# Fitting a nanobody to a methyltransferase DNA-binding domain

The surface this nanobody covers is mostly loop: a long stretch near the target's C-terminus, some neighbouring loops and a small patch of helix. The target is a methylated-DNA-[protein]-cysteine S-methyltransferase DNA binding domain-containing protein from Gammaproteobacteria.

Target sequence: MSDTSPNHLQTDARQRLYTALAGIPAGYVISYGQLAALAGFTRRARWAGQVLKHLPADTRLPWHRVVNAQGKISLPPGPAAERQKALLEAEGVMVSDSLRINLRQYAWIPPLSDG

Starting nanobody: QVQLVESGGGLVQPGGSLRLSCVASGFTFSSYDYEIMGWFRQAPGKEREGLSRITTGRRGYTSYSDSVKGRFTISRDNAKNTVYLQMNSLKPEDTAVYYCARFEFDDDGILEVDYWGQGTQVTVSS

This is the structural model for those sequences.
């Protein structure tokens, strides 16, 4: 009973999000909401954003492939937003000067789930 | 008014093939601002299941459910505003009403069907 901690439960949820994130291929983007839904957490876009915000600077996870529901880089204008833009452009994703990606060209379309 | 009209269904023997068409109107397939289209089916007494999805863009992303992967192929012809489902190696369990669908991103950025076709019957029987 007493060996379960709040950090253990949050760690399990974060691990599912990391697994979903690791599966997003280069050259595509996904919204925070769709990423959370792939991890089993519908309507948890804000939570997904907060988890990604706290990733280590040297992470190998492709956090740069995640944008908001309107296809925009959510980071404020500045070096971090330009870094995300540069990483996406290196993968062939077109990013506008207003930090927007055309989801109709670059959204990763999740595999259909088995019935 | 968005409309999706399926055709090409019918009776076919096991092991046979059919090609379904879905003609869209009320919007235009574009390779620049692509649409997301798909096929579903519903057998009697069962829930509607997703079979395949395609984008109309130049990248042409496709995906398939495990139940039809390798046997069914989704394709499109943007000039004809049409999506196809080529169905090979048909089995009696493929008997169902087949529906064309259009997907849209909801307010949370999650893909949902926003328009359904009326359906076309496919019957696989000896």
């Amino acid at each position: 009973m007493s060996d379960t901690s709040p950090n253990h439960l949050q760690t399990d949820a974060r691990q599912r999000l990391y697994t979903a994130l690791a599966g997003i291929p280069a050259g595509y983007v996904i919204s925070y909401g769709q990423l959370a839904a792939l991890a089993g957490f519908t309507r948890r876009a804000r939570w997904a954003g907060q988890v990604l915000k706290h990733l280590p600077a040297d992470t190998r996870l492709p956090w740069h492939r995640v944008v908001n529901a309107q296809g925009k880089i959510s980071l404020p204008p500045g070096p971090a937003a330009e870094r995300q833009k540069a990483l996406l452009e290196a993968e062939g994703v077109m990013v506008s000067d207003s930090l927007r990606i055309n989801l109709r060209q670059y959204a990763w379309i999740p595999p259909l789930s088995d019935g | 008014q968005v409309q999706l009209v399926e055709s090409g269904g019918g009776l076919v023997q096991p092991g046979g093939s059919l090609r379904l068409s879905c003609v869209a109107s009320g919007f235009t397939f574009s390779s620049y601002d692509y649409e997301i289209m798909g096929w579903f089916r519903q057998a009697p007494g069962k829930e509607r299941e997703g079979l395949s999805r395609i984008t109309t863009g130049r990248r042409g992303y496709t995906s398939y459910s495990d139940s039809v992967k390798g046997r069914f192929t989704i394709s499109r012809d943007n000039a004809k505003n049409t999506v196809y489902l080529q169905m090979n190696s048909l089995k009696p369990e493929d008997t169902a009403v087949y529906y064309c669908a259009r997907f849209e991103f909801d307010d949370d950025g999650i893909l949902e069907v926003d328009y359904w076709g009326q359906g076309t019957q496919v019957t696989v029987s000896s």

Every structure and binding outcome here is a computed prediction, not a measurement. Numbering is sequential along each chain rather than by an antibody scheme, and residues belong to the binder unless assigned to the target. Each variant is built on the current lead, the best design so far, and compared with it.

## I to N at position 110

Does this CDR3 swap make the nanobody a weaker binder?

Result: Yes, it is predicted to be weaker. I110 rests against the target's helix at G33, Q34 and A37. Asparagine gives no reliable binding pose, perhaps because a polar amide suits that patch poorly.

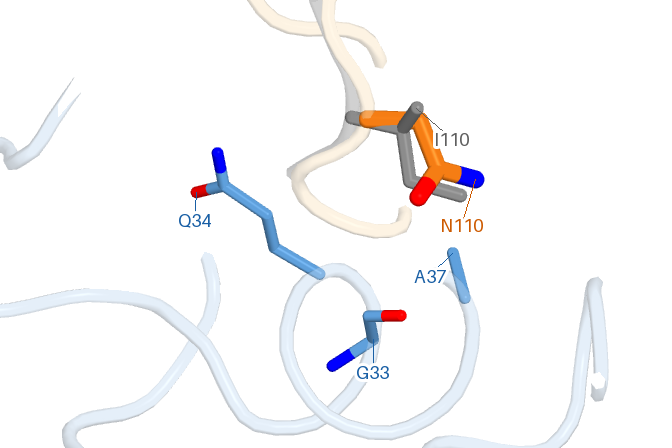
I to N at position 110, with the old side chain gray, the new one orange and target G33, Q34 and A37 blue. Here and below, any dashes link polar atoms that lie close in one sampled model; some don't hold up in repeat predictions, and the text doesn't count them.

## I to Y at position 110

How does tyrosine here alter recognition of the target?

Result: Predicted recognition worsens, and the complex is again uncertain. Taken with asparagine, this suggests that the helix prefers a compact, nonpolar partner.

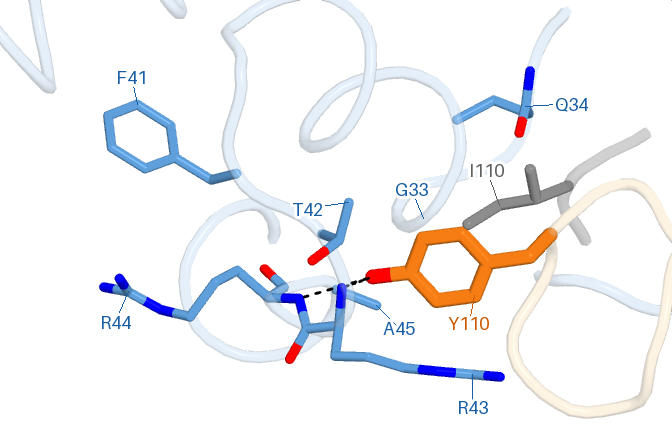
I to Y at position 110, with target G33, Q34 and F41 through A45.

## F to L at position 105

In which direction does this CDR3 swap push binding?

Result: Downward, by prediction. F105 lies against target A107, and with leucine the binder cannot be placed confidently. The larger ring may fill this space better or support the loop.

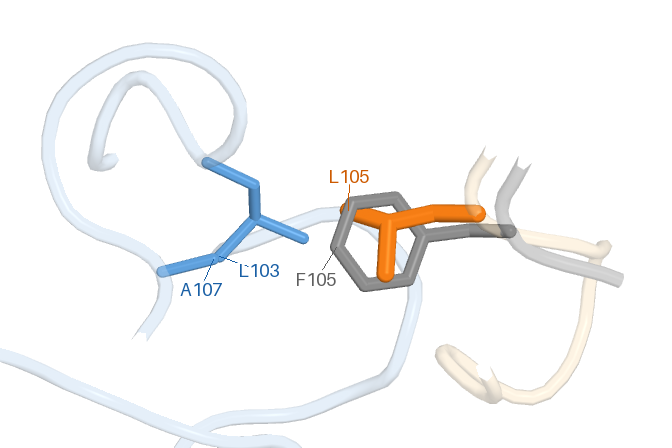
F to L at position 105, with target L103 and A107.

## D to G at position 33 and Y to R at position 34

What happens to binding with both CDR1 swaps?

Result: It is expected to stay about level, so the starting design remains the current lead. G33 loses aspartate's hydrogen bond to target N102. R34 still touches target R104 and Q105, but gives up tyrosine's hydrogen bonds and brings like charge near that arginine. Y32 also loses its backbone bond to target Q105. The contacts do not explain why these losses are tolerated.

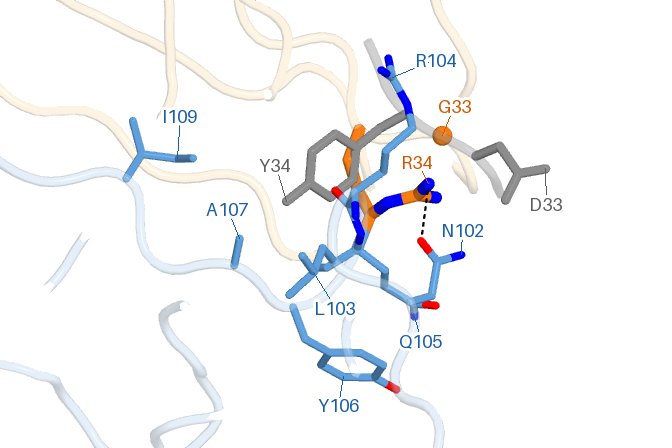
D to G at position 33 and Y to R at position 34, with target N102 through A107 and I109.

## R to I at positions 53 and 59

Where does this CDR2 variant land relative to the current lead?

Result: Below it in predicted binding. R53 touches target I109 and L112 and hydrogen-bonds to the backbone of target P110. R59 touches target Y28 and Y106 and bonds to the backbone of target G27. Isoleucine side chains cannot donate such bonds, and no dependable pose emerges, though neither swap can be blamed alone.

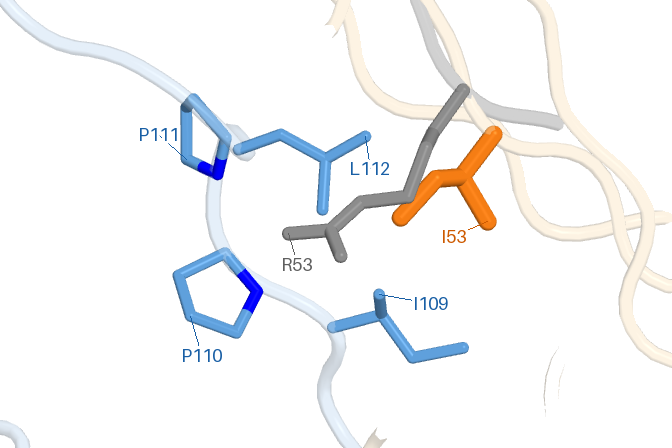
R to I at position 53, with target I109 through L112.

## L to N at position 111

How does this CDR3 swap change affinity?

Result: It probably lowers the modelled affinity. L111 leans on target I109 while its backbone hydrogen-bonds to target Q34. Asparagine leaves the binder's placement unresolved, possibly because the nonpolar contact helps seat the loop.

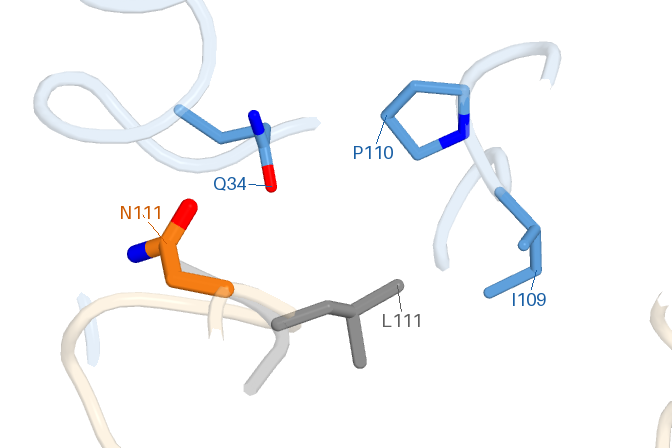
L to N at position 111, laid onto the earlier design's pose, with target Q34, I109 and P110.

## Y to N at position 61

Does this CDR2 swap weaken binding?

Result: No, predicted binding is stronger, and this variant becomes the current lead. Tyrosine touches target I109 and bonds to its backbone, whereas asparagine hydrogen-bonds to target Y28.

Elsewhere, Y34 now reaches target I109, and S63 bonds to the backbone of target L112. Y32 trades its backbone bond to target Q105 for packing, and R59 leaves target Y106. The gain may come from this wider resettling.

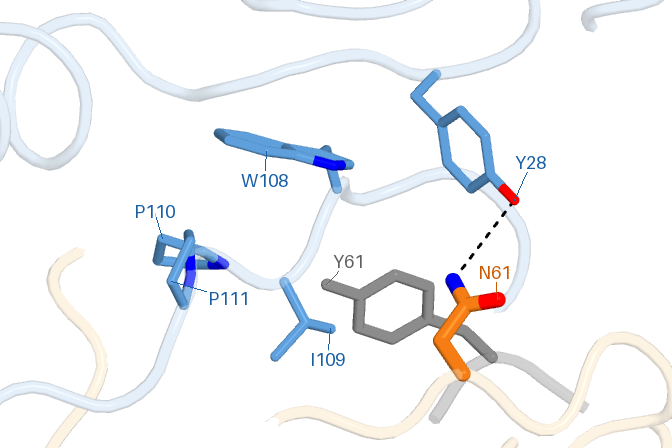
Y to N at position 61, with target Y28 and W108 through P111.

## D to N at position 33

How does this swap alter recognition?

Result: Modelled recognition worsens. D33 hydrogen-bonds to target N102 and sits against target R104, while asparagine holds no lasting contact. Y32 also loses its packing with target Q105, and Y34 its contacts with target A107 and I109. A negative charge may help settle CDR1 near the arginine, although glycine is tolerated here when paired with R34.

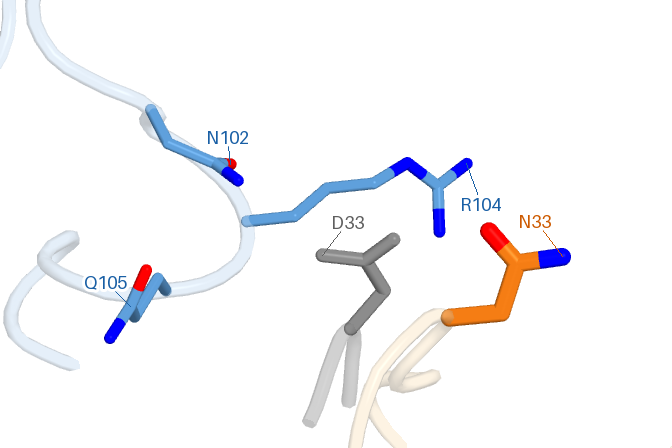
D to N at position 33, with target N102, R104 and Q105.

## T to S at position 28

Which way does this CDR1 swap push binding?

Result: Downward in the prediction. Neither residue steadily contacts the target, yet Y32, Y34 and S63 lose contacts with target Q105, I109 and L112, respectively. The effect is presumably indirect, perhaps through loop shape.

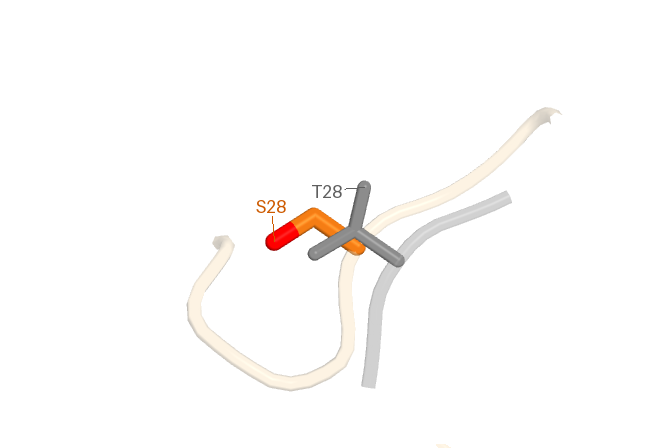
T to S at position 28, with no target residue near enough to draw.

## N to W at position 61 and D to K at position 114

What happens to binding in this double variant?

Result: It is expected to go up, and both swaps enter the current lead. W61 replaces a hydrogen bond to target Y28 with packing against target Y28 and W108, aromatic partners suited to its broad ring. Binder position 114, in CDR3, has no stable contact either way, and E104 loses its salt bridge to target R104. Ring packing is a plausible cause, but neither swap is tested alone.

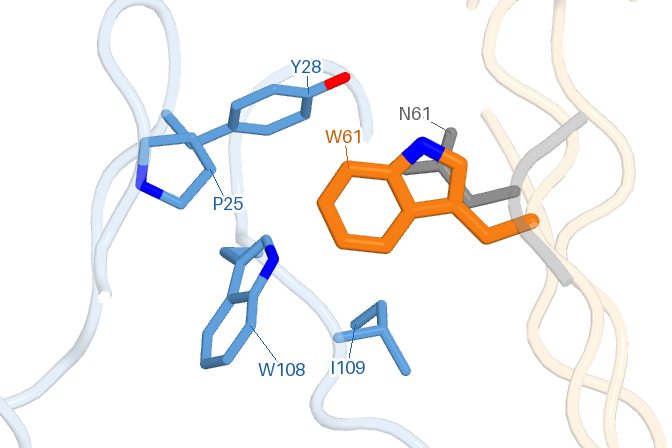
N to W at position 61, with target P25, Y28, W108 and I109.

## R to I at position 59

Where does this single swap land relative to the current lead?

Result: Far below it in predicted binding. Arginine lies along target Y28 and bonds to the backbone of target G27. Isoleucine yields no trustworthy pose, possibly because it lacks both the reach and the polar tip.

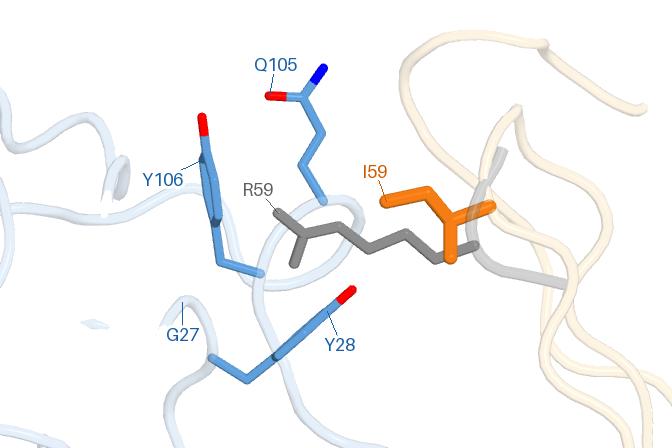
R to I at position 59, with target G27, Y28, Q105 and Y106.

## R to M at position 59

How does methionine here change affinity?

Result: Computed affinity drops sharply. Methionine keeps the contact with target Y28 but loses the bond to target G27, suggesting that packing alone is not enough.

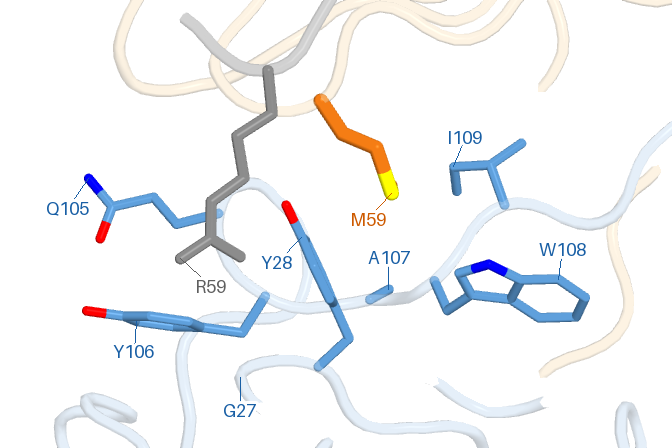
R to M at position 59, with target G27, Y28 and Q105 through I109.

## G to N at position 109

Does this CDR3 swap make a weaker binder?

Result: Yes, far weaker by prediction. The G109 backbone hydrogen-bonds to target S31, and with asparagine no convincing complex forms. A side chain may crowd the site or disfavor a backbone shape that glycine allows.

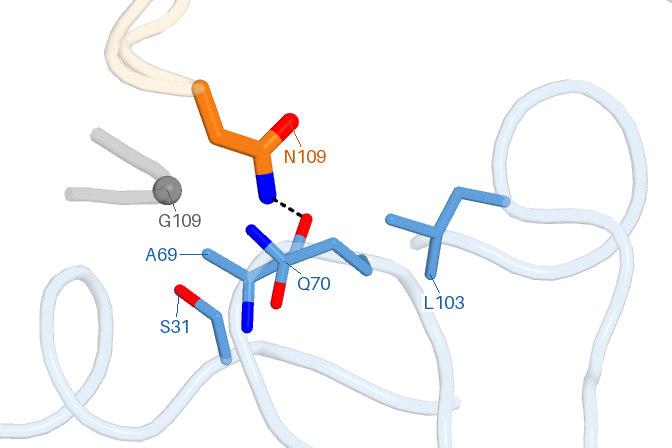
G to N at position 109, with target S31, A69, Q70 and L103.

## Y to D at position 34

How does this swap alter the way the binder recognises the target?

Result: Predicted recognition improves, and D34 joins the current lead. Tyrosine's packing against target R104, Q105 and I109 disappears, as do its bonds to the backbone of target L103 and A107. Aspartate keeps the backbone-to-backbone bond with target R104 and adds another from its own backbone to that residue.

Meanwhile, R59 releases the backbone of target G27 and bonds to that of target A107. Removing the ring may make room for R59, and the negative charge may suit target R104.

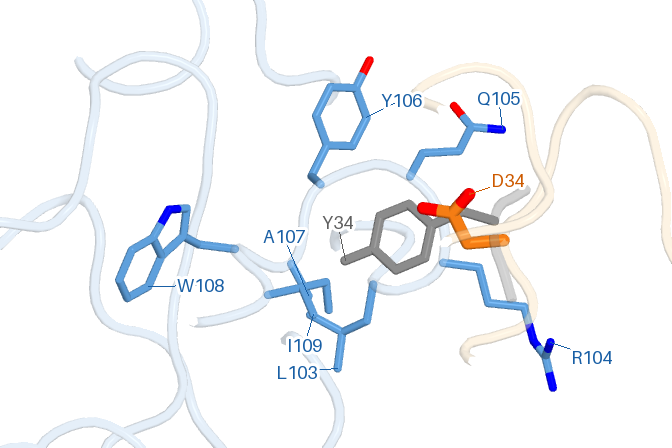
Y to D at position 34, with target L103 through I109.

## R to Y at position 59

In which direction does tyrosine here push binding?

Result: Steeply downward, as modelled. Tyrosine still meets target Y28 but lacks arginine's bonds to the backbone of target Q105 and A107. W61 gains a hydrogen bond to target Y28 and loses touch with target I109. As with methionine, the missing bonds to backbone seem the likeliest cost.

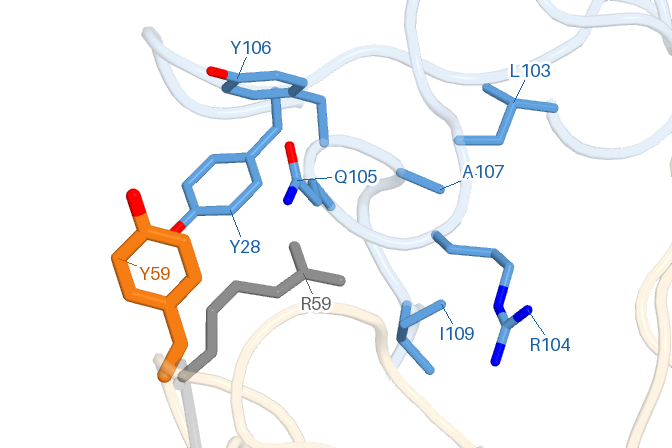
R to Y at position 59, with target Y28, L103 through A107 and I109.

## D to Y at position 33

What happens to binding in this variant?

Result: It is expected to fall a long way. Tyrosine rests against target R104 and Q105 but forfeits aspartate's hydrogen bonds to target N102 and Q105. In this setting, bulk appears a poor substitute for polar contacts.

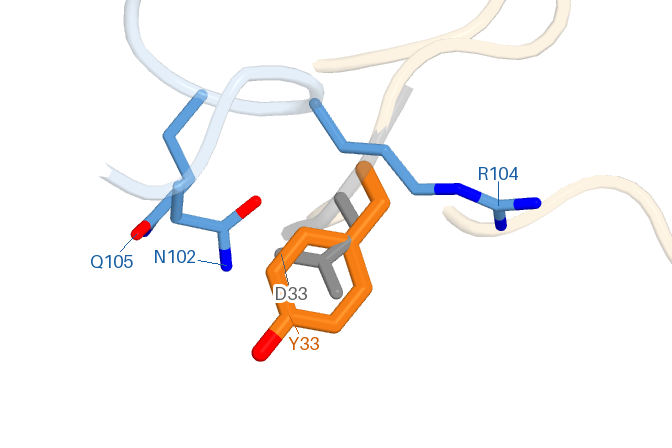
D to Y at position 33, with target N102, R104 and Q105.

## Y to L at position 32

Where does this CDR1 variant land relative to the current lead?

Result: About on par in predicted binding, so Y32 stays. Leucine keeps the packing against target Q105 without tyrosine's hydrogen bond, which suggests that bond adds little.

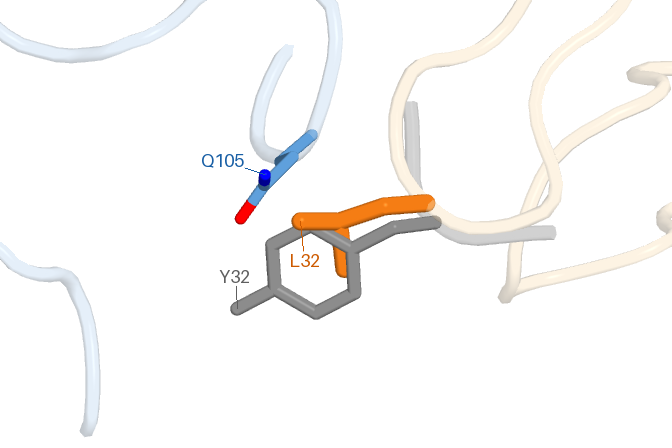
Y to L at position 32, with target Q105.

## D to H at position 107

How does this CDR3 swap change affinity?

Result: Predicted affinity is about unchanged, and D107 stays. Both side chains only graze target A69 and Q70, which may explain the indifference.

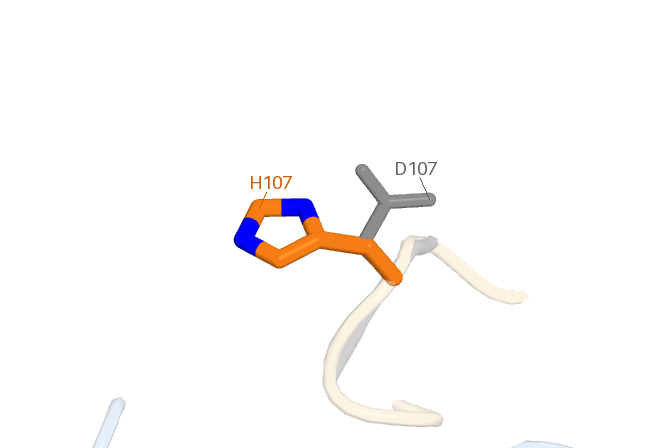
D to H at position 107, with no target residue near enough to draw.

## What this target wants from a binder

The best design overall carries Y to D at position 34, Y to W at position 61 and D to K at position 114. It is predicted to bind far better than the start, with a confidently modelled interface.

Final nanobody: QVQLVESGGGLVQPGGSLRLSCVASGFTFSSYDDEIMGWFRQAPGKEREGLSRITTGRRGWTSYSDSVKGRFTISRDNAKNTVYLQMNSLKPEDTAVYYCARFEFDDDGILEVKYWGQGTQVTVSS

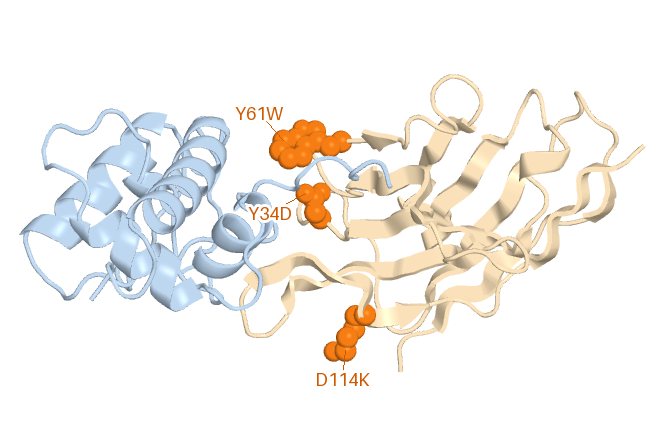
The whole final complex, with the target pale blue, the binder pale orange and side chains that differ from the start as orange spheres.

In CDR1, the predictions favor acidic residues around target R104: D33 bonding to target N102 and Q105, D34 engaging the arginine through its backbone, and E35 forming a salt bridge with it. In CDR2, they strongly favor arginine at 59, which both packs and bonds to target backbone. Tryptophan at 61 covers target Y28, W108 and I109, though its benefit is seen only alongside K114. In CDR3, they favor glycine at 109 and the nonpolar F105, I110 and L111.

The predictions argue against trading the hydrogen bonds at 59 or 33 for packing alone, placing asparagine at 33 or at 109 through 111, putting tyrosine at 110, or shrinking F105 to leucine. Positions 32 and 107 tolerate the swaps tried, but T28 shows that a residue without steady target contact is not always free to change.